Side-chain substitutions in a minibinder against a HEPN domain-containing protein

The target was a HEPN domain-containing protein.

Target sequence: MPPHCDTIDGPVVKASKIALETGNVNLILPWLPEKGEDELKKAFERTLRVRKMGKEAKELADFWFFETAVRLHRAGEGESFAGLKPAGLDEGPVVPRAEKAIEQGDAGKVIEFLSHTVEEEVHKRFKHAISLKNYDENDVDAARDYVEAMLEFMLYSHKLYTYMTSAGGHSAEATGGHEH

Starting binder sequence: SKKRRRQGRKEFRKFKKKLRKRVKKAKKRPSGKLTAAERRELFEAFLAIFDKYYSGIDERFELLLETVAILNQ

Computed backbone of the complex, before any changes:
Amino acid sequence: MPPHCDTIDGPVVKASKIALETGNVNLILPWLPEKGEDELKKAFERTLRVRKMGKEAKELADFWFFETAVRLHRAGEGESFAGLKPAGLDEGPVVPRAEKAIEQGDAGKVIEFLSHTVEEEVHKRFKHAISLKNYDENDVDAARDYVEAMLEFMLYSHKLYTYMTSAGGHSAEATGGHEH
Amino acid sequence: SKKRRRQGRKEFRKFKKKLRKRVKKAKKRPSGKLTAAERRELFEAFLAIFDKYYSGIDERFELLLETVAILNQ
């Protein structure tokens, strides 16, 4: 689960804003476990009622609803909830690119970014190992430096391949299969 | 617990008193309204009371209505 799901500018709050504006609670329900749906639906109906009572009432009720939605989302992941997080949380370079790829329906740029990163990180480790390869066979310290670098290159490459070809790392491995 | 509920009611009374004071002060401004920063701070304080002292959705809703009534006075 990307860490920005708890933020005021994250996907749960974005879905909540649209749901409140359209009156359609179904836009939020995929973000929650089924057991949280009744609490969310009750909060939604109450928020719709309060948000009509004035501009400041709308702002407060919406904020309360966003907290509720994110809290229920985090409970579905088995995580504790520490409150809504501020906008602009640094998610690293990949998550913004992946979000834009979804919006645009085109994974080309995120694929290009990841491909370049793999090339750079693997090549860097390879070059380092090769730079140490020509040691005096009786210089055990130099030999150890080479062995460590060679193993780092090989193990990094193996771990990367293993992760990339795995079935995934989210809680969907649980028999419940509901954490998407 | 009874101790937690008593403390929660005490904290909410303090919050309401502070909110009434801020709303009255804001009405003396040309805008007549709380600033965006003031609203954010008050709303976050409001939600912190919920998280710490109130677990039931019905109780939370009653406090929301009381707060809205003060904002709309």

All structures and binding outcomes described here were computed, and none was measured.

The first candidate carried Arg39Asn and Leu64Tyr. In the starting binder, which served as the parent, Arg39 on helix 2 formed a salt bridge with target Glu59, while Leu64 on helix 3 nestled among target Val50, Leu60, Ala61 and Trp64. The pair was predicted to weaken binding. No reliable complex emerged, so a lost salt bridge and a crowded hydrophobic pocket were only plausible explanations. The parent was kept.

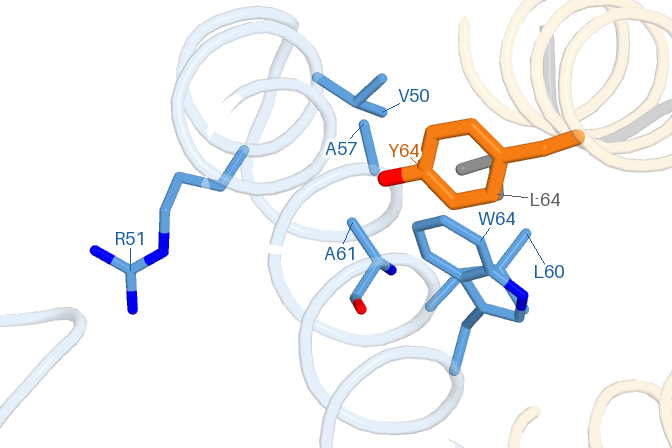
Leu64Tyr overlaid on the parent's pose near target Val50, Leu60, Ala61 and Trp64, with the old side chain gray, the new one orange and target residues blue. These views use one predicted model apiece and draw its polar contacts as dashes; some don't hold up in repeat predictions, and the text doesn't count them.

The next candidate combined Phe43Leu and Val68Tyr. Binder Phe43 lay against target Glu59, Leu60 and Phe63, and binder Val68 against target Met53 and Ala57. With these substitutions, binding was expected to weaken, and neither was retained. The binder's placement was uncertain, but leucine may have covered less surface than the ring it replaced, and tyrosine may have been too large for the valine's site.

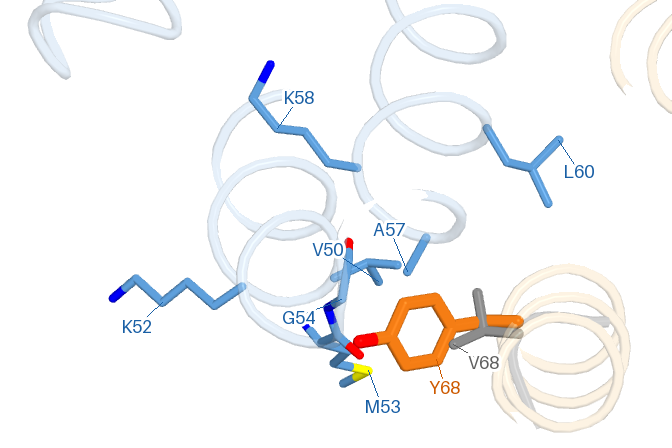
Val68Tyr overlaid on the parent's pose near target Val50, Met53 and Ala57.

Phe61Asp and Leu71His both altered helix 3, where Phe61 rested on target Arg46, Arg49 and Val50, and Leu71 on target Glu56. The predicted outcome was a loss of binding, so the parent stood. There was no dependable structure to inspect. Although aspartate might seem a good partner for arginines, it could not offer the broad nonpolar face of a phenyl ring, which may have mattered more.

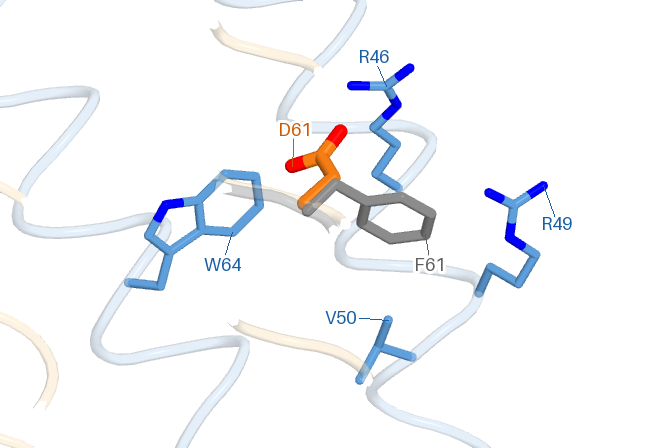
Phe61Asp overlaid on the parent's pose near target Arg46, Arg49 and Val50.

Phe43Ala and Val68Gln revisited the binder's contacts with target Leu60 and Phe63, and with target Met53 and Ala57, respectively. These substitutions weakened modelled binding and were dropped. The bound arrangement was unresolved. Removing the ring probably left a gap, while glutamine may have pushed a polar amide against nonpolar neighbours.

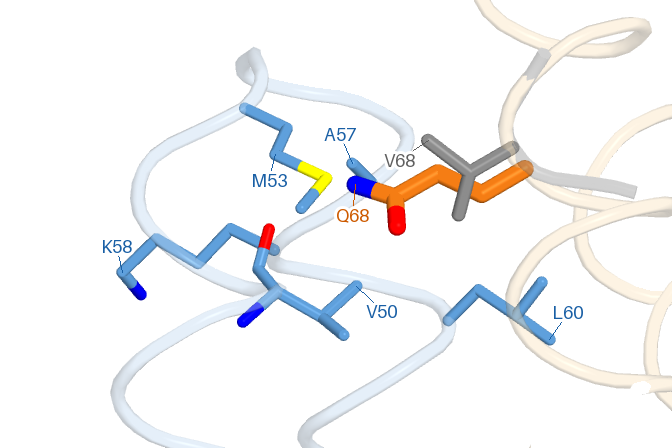
Val68Gln overlaid on the parent's pose near target Met53 and Ala57.

Arg39Val and Arg60Pro replaced two binder arginines, the first paired with target Glu59 and the second close to the like charge of target Arg71. When both were introduced, predicted binding fell, and the parent was kept. No clear docking geometry was obtained. Any relief of repulsion may have been outweighed by the missing salt bridge or by proline distorting helix 3.

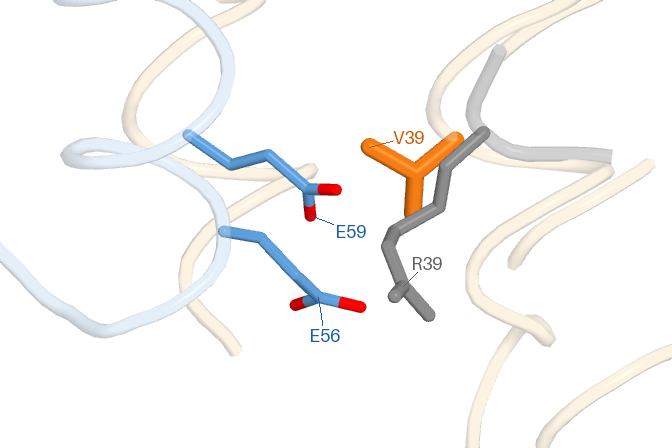
Arg39Val overlaid on the parent's pose near target Glu56 and Glu59.

Glu44Asp shortened a binder side chain that leaned on target Phe63, and Leu64Tyr again replaced the leucine between target Val50 and Trp64. The computed outcome was weaker binding, and the pair was set aside. The modelled complex was unreliable, but a second loss involving Leu64Tyr was consistent with limited room in that pocket.

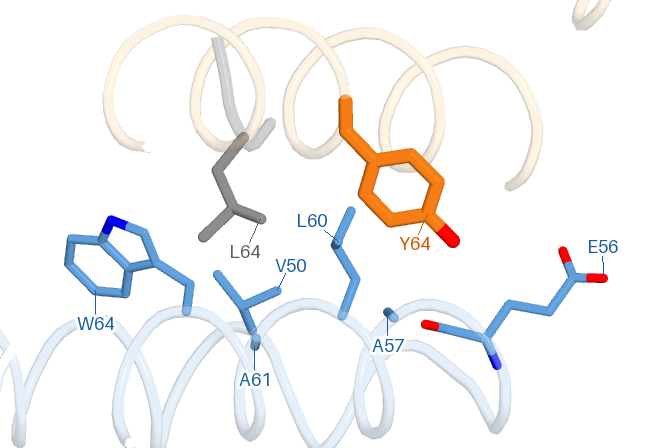
Leu64Tyr with target Val50, Leu60, Ala61 and Trp64.

Phe43Arg came next, together with Ile57Arg. Binder Phe43 covered target Leu60 and Phe63, while binder Ile57 touched target Lys42 and Ala43 and hydrogen bonded through its backbone to target Arg46. The two arginines were predicted to weaken binding and were not kept. Without a trustworthy structure, the likely costs could only be inferred: a charge on a hydrophobic patch, and another beside positive target residues.

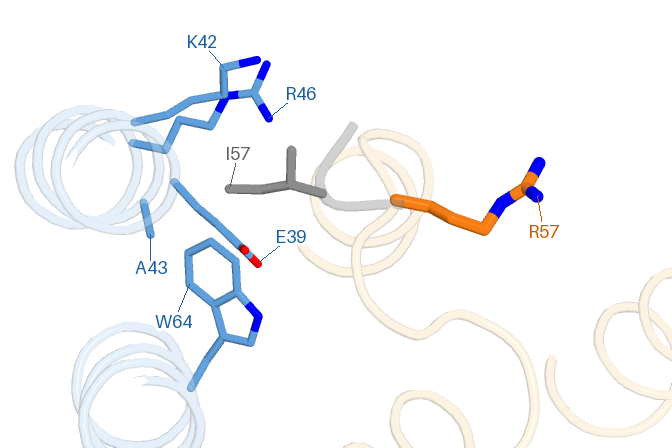
Ile57Arg overlaid on the parent's pose near target Lys42, Ala43 and Arg46.

Glu44Ile and Arg60Tyr removed binder charges beside target Phe63 and Arg71, respectively. With this pair in place, binding was expected to weaken, so the parent remained. The candidate could not be placed with confidence, and contacts offered no explanation. Removing the charge at binder position 60 was apparently not enough in this combination.

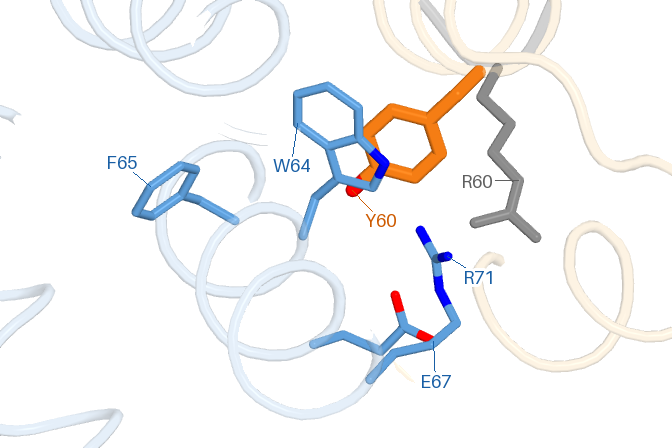
Arg60Tyr overlaid on the parent's pose near target Trp64, Glu67 and Arg71.

Glu44Ile, beside target Phe63, was then paired with Phe61Trp, which enlarged the ring lying on target Arg46, Arg49 and Val50. The outcome was a predicted loss of binding, and both were discarded. No convincing complex was found. The indole may have fitted poorly, although Glu44Ile, shared with the previous candidate, could equally have been responsible.

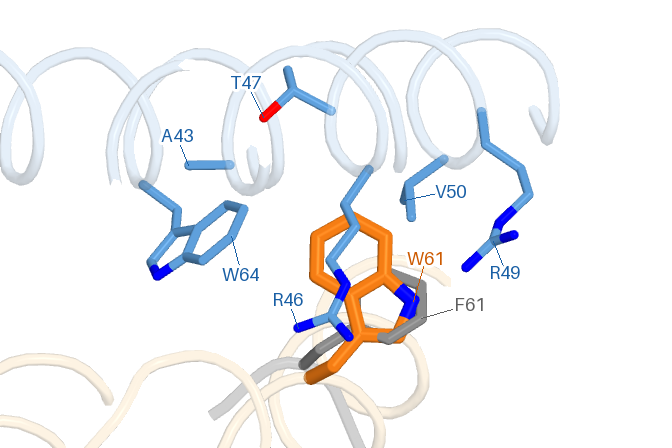
Phe61Trp overlaid on the parent's pose near target Arg46, Arg49 and Val50.

Another candidate combined Leu47Met and Arg60Gln. Binder Leu47 contacted target Phe63, Trp64 and Glu67, and binder Arg60 sat near target Arg71. These substitutions were predicted to strengthen binding greatly, and the candidate became the parent. Met47 kept the leucine's partners, while Gln60 lay against target Trp64 and hydrogen bonded to it. Binder Ile57 also reached target Glu39, and binder Phe61 reached target Trp64, although binder Arg39 lost its packing against target Glu56. Exchanging repulsion for a hydrogen bond was a plausible source of the gain, but neither substitution was tested alone.

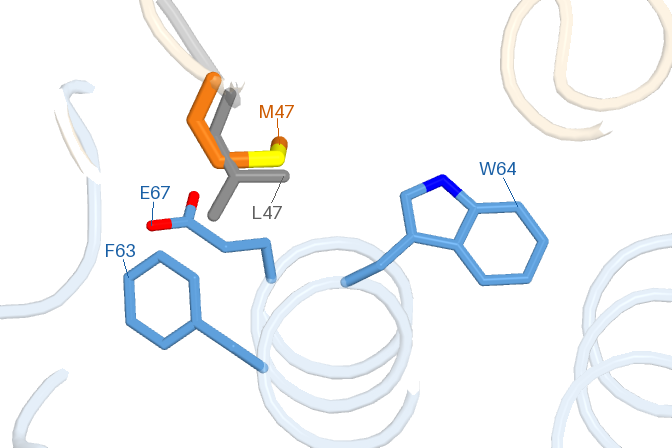
Leu47Met with target Phe63, Trp64 and Glu67.

On this new parent, Leu34Ile changed a loop residue that only grazed target Glu56, and Val68Phe changed the valine facing target Met53 and Ala57. Once they were introduced, computed binding weakened sharply, and neither was carried forward. The resulting geometry was doubtful. As with tyrosine earlier, an aromatic ring at binder position 68 may have held the helix away from the target.

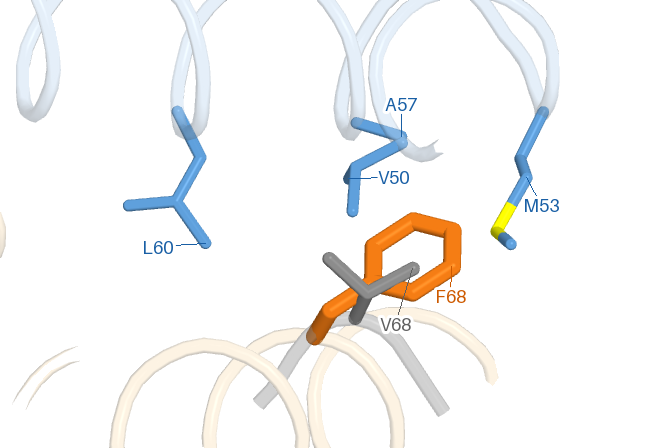
Val68Phe with target Val50, Met53, Ala57 and Leu60.

Ile57His and Asp58Glu altered neighbours on binder helix 3. Ile57 touched target Glu39, Lys42, Ala43 and Trp64, and Asp58 formed salt bridges with target Lys42 and Arg46. The predicted outcome was a large loss of binding, so the parent was retained. No well-defined binding mode remained. Histidine may have fitted the isoleucine's site poorly, or the longer glutamate may have misplaced its charge.

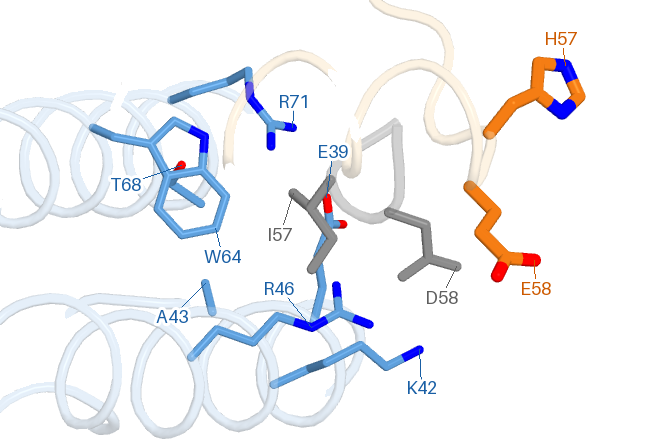
Ile57His and Asp58Glu overlaid on the parent's pose near target Glu39, Lys42, Ala43 and Arg46.

Leu65Val and Leu71Met followed. Binder Leu65 brushed target Val50 and Met53, and binder Leu71 rested on target Glu56. The pair was predicted to weaken binding greatly and was dropped. Val65 retained only a faint contact with target Val50, whereas Met71 touched both Glu56 and Leu60 of the target. These modest changes did not explain so large a loss, though valine's lower helix propensity may have contributed.

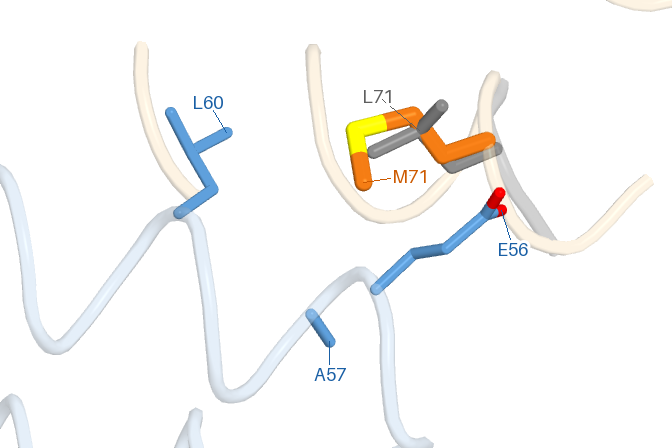
Leu71Met with target Glu56, Ala57 and Leu60.

Asp51Arg was combined with Phe61Tyr. Binder Asp51 had no persistent contact in the parent, though it had lain near target Glu67 in the starting complex, and binder Phe61 touched target Arg46, Val50 and Trp64. With both substitutions, binding was expected to improve, and this candidate became the parent. Arg51 formed a salt bridge with target Glu67 and reached Gly83 in a target loop. Tyr61 stayed against target Arg46 and Trp64 but left Val50. Elsewhere, binder Leu65 settled onto target Met53, and binder Glu44 approached the like charge of target Glu67. The new salt bridge seemed the likeliest benefit, although its effect was not isolated.

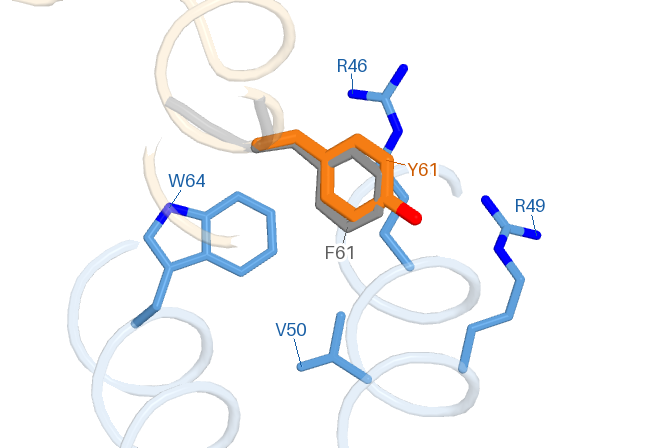
Phe61Tyr with target Arg46, Arg49, Val50 and Trp64.

Leu34Met and Leu65Ile replaced the binder loop leucine that skimmed target Glu56 and the helix leucine now lying on target Met53. The modelled outcome was no real change in binding, and the parent was kept. Met34 found no lasting partner, and Ile65 made only light contact with target Val50 and Met53. This suggested that close packing at these two binder positions was dispensable.

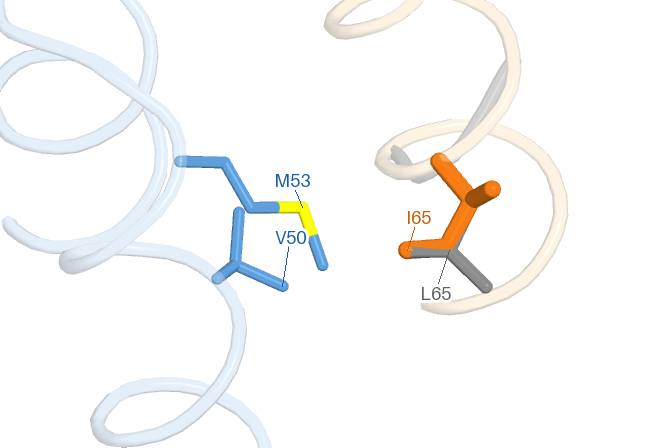
Leu65Ile with target Val50 and Met53.

Phe50Ile and Leu64Trp changed two binder residues that touched target Trp64, the leucine also meeting target Val50, Leu60 and Ala61. Together they were predicted to weaken binding severely and were rejected. Ile50 lost steady contact with the target. The new tryptophan kept the leucine's partners and added target Arg46 and Thr47, but binder Gln60 no longer packed against target Trp64, nor binder Leu65 against target Met53. The bulky ring may have gained contacts at its neighbours' expense, and the loss of the binder's Phe50 ring may have added to the cost.

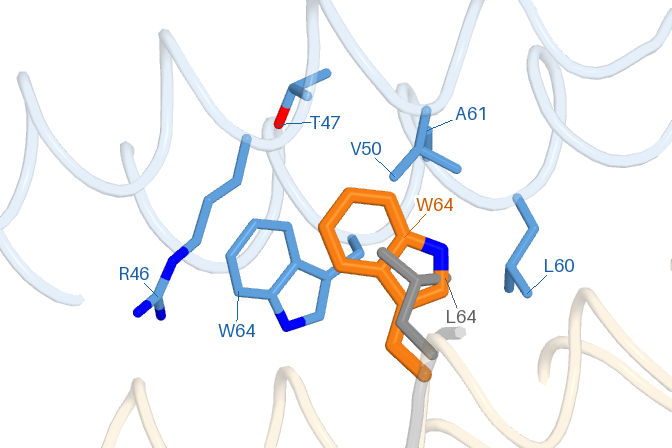
Leu64Trp with target Arg46, Thr47, Val50, Leu60, Ala61 and Trp64.

Glu44Gln neutralized the binder charge near target Glu67, while Tyr61Phe removed the hydroxyl from the ring on target Arg46 and Trp64. When these were introduced, predicted binding stayed about the same, so the parent stood. Gln44 lay against target Phe63, and Phe61 added target Arg49 and Val50, while binder Leu64 lost touch with that valine. Unless the substitutions offset each other, the hydroxyl mattered little, which pointed tentatively to binder Arg51 as the source of the earlier gain.

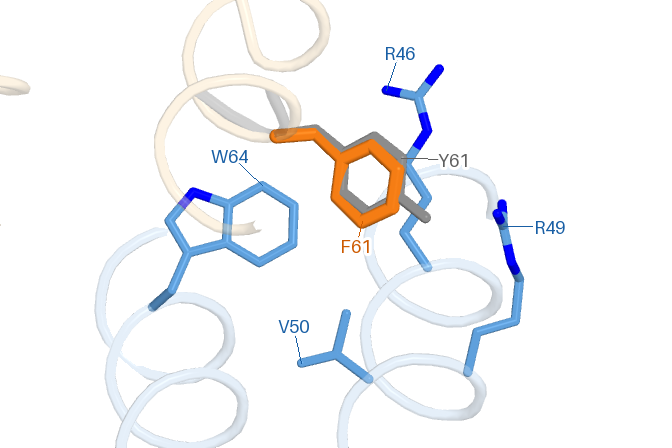
Tyr61Phe with target Arg46, Arg49, Val50 and Trp64.

Met47Phe was paired with Ile57Gln. Binder Met47 touched target Phe63, Trp64 and Glu67, and binder Ile57 touched target Glu39, Lys42, Ala43 and Trp64, with a backbone hydrogen bond to target Arg46. The computed outcome was essentially unchanged binding, and neither was adopted. Phe47 contacted target Leu60, Phe63 and Trp64, while Gln57 kept most of the isoleucine's packing and hydrogen bonded to target Arg46 and the backbone of target Glu39 and Ala43. Losses elsewhere may have balanced these bonds, since binder Phe43 left target Phe63 and binder Leu65 left target Met53.

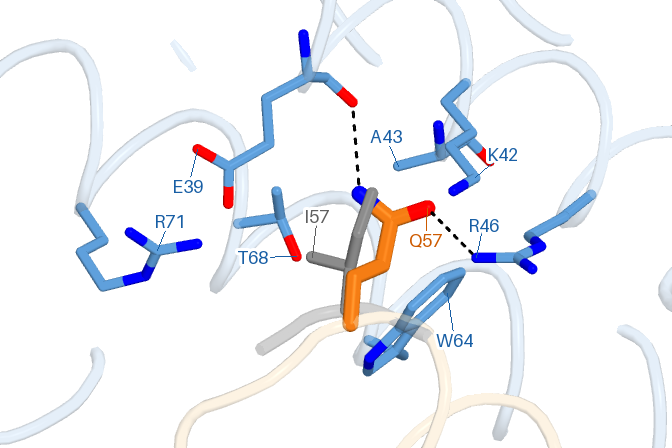
Ile57Gln with target Glu39, Lys42, Ala43, Arg46 and Trp64.

The best-ranked design was therefore the parent carrying Leu47Met, Asp51Arg, Arg60Gln and Phe61Tyr, which was predicted to bind far better than the starting binder.

Final binder sequence: SKKRRRQGRKEFRKFKKKLRKRVKKAKKRPSGKLTAAERRELFEAFMAIFRKYYSGIDEQYELLLETVAILNQ

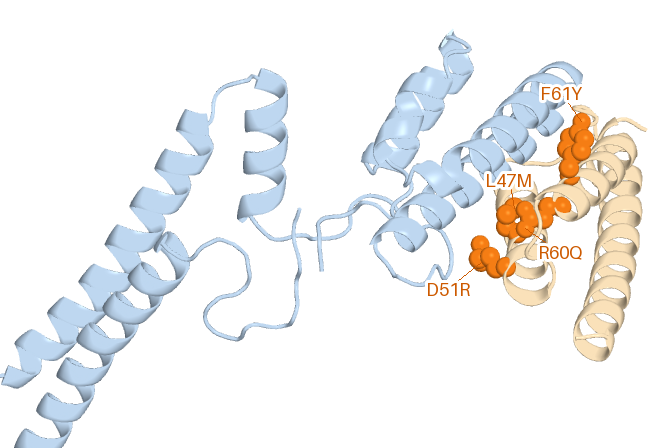
The whole final complex, with the target pale blue, the binder pale orange and the side chains changed by Leu47Met, Asp51Arg, Arg60Gln and Phe61Tyr shown as orange spheres.

Overall, the predictions favored a binder whose helices 2 and 3 covered target Val50, Met53, Ala57, Leu60, Phe63 and Trp64 with hydrophobic side chains of matching size. On the binder, this meant phenylalanines at 43 and 50, leucine at 64, a small valine at 68, phenylalanine or tyrosine at 61, and methionine at 47 with isoleucine at 57, although phenylalanine and glutamine together served about as well at those last two positions. Around this core, the predictions favored complementary polar groups: binder Gln60 hydrogen bonding to target Trp64, binder Arg39 and Arg51 facing target Glu59 and Glu67, and binder Asp58 facing target Lys42 and Arg46.

Because substitutions came in pairs, the changes to avoid remained inferences. The most consistent predicted losses accompanied aromatic rings at binder positions 64 and 68 and replacement of binder Phe43 or Arg39. Single candidates also argued against arginine or histidine at binder position 57, proline at 60, aspartate at 61 and removal of the ring at 50.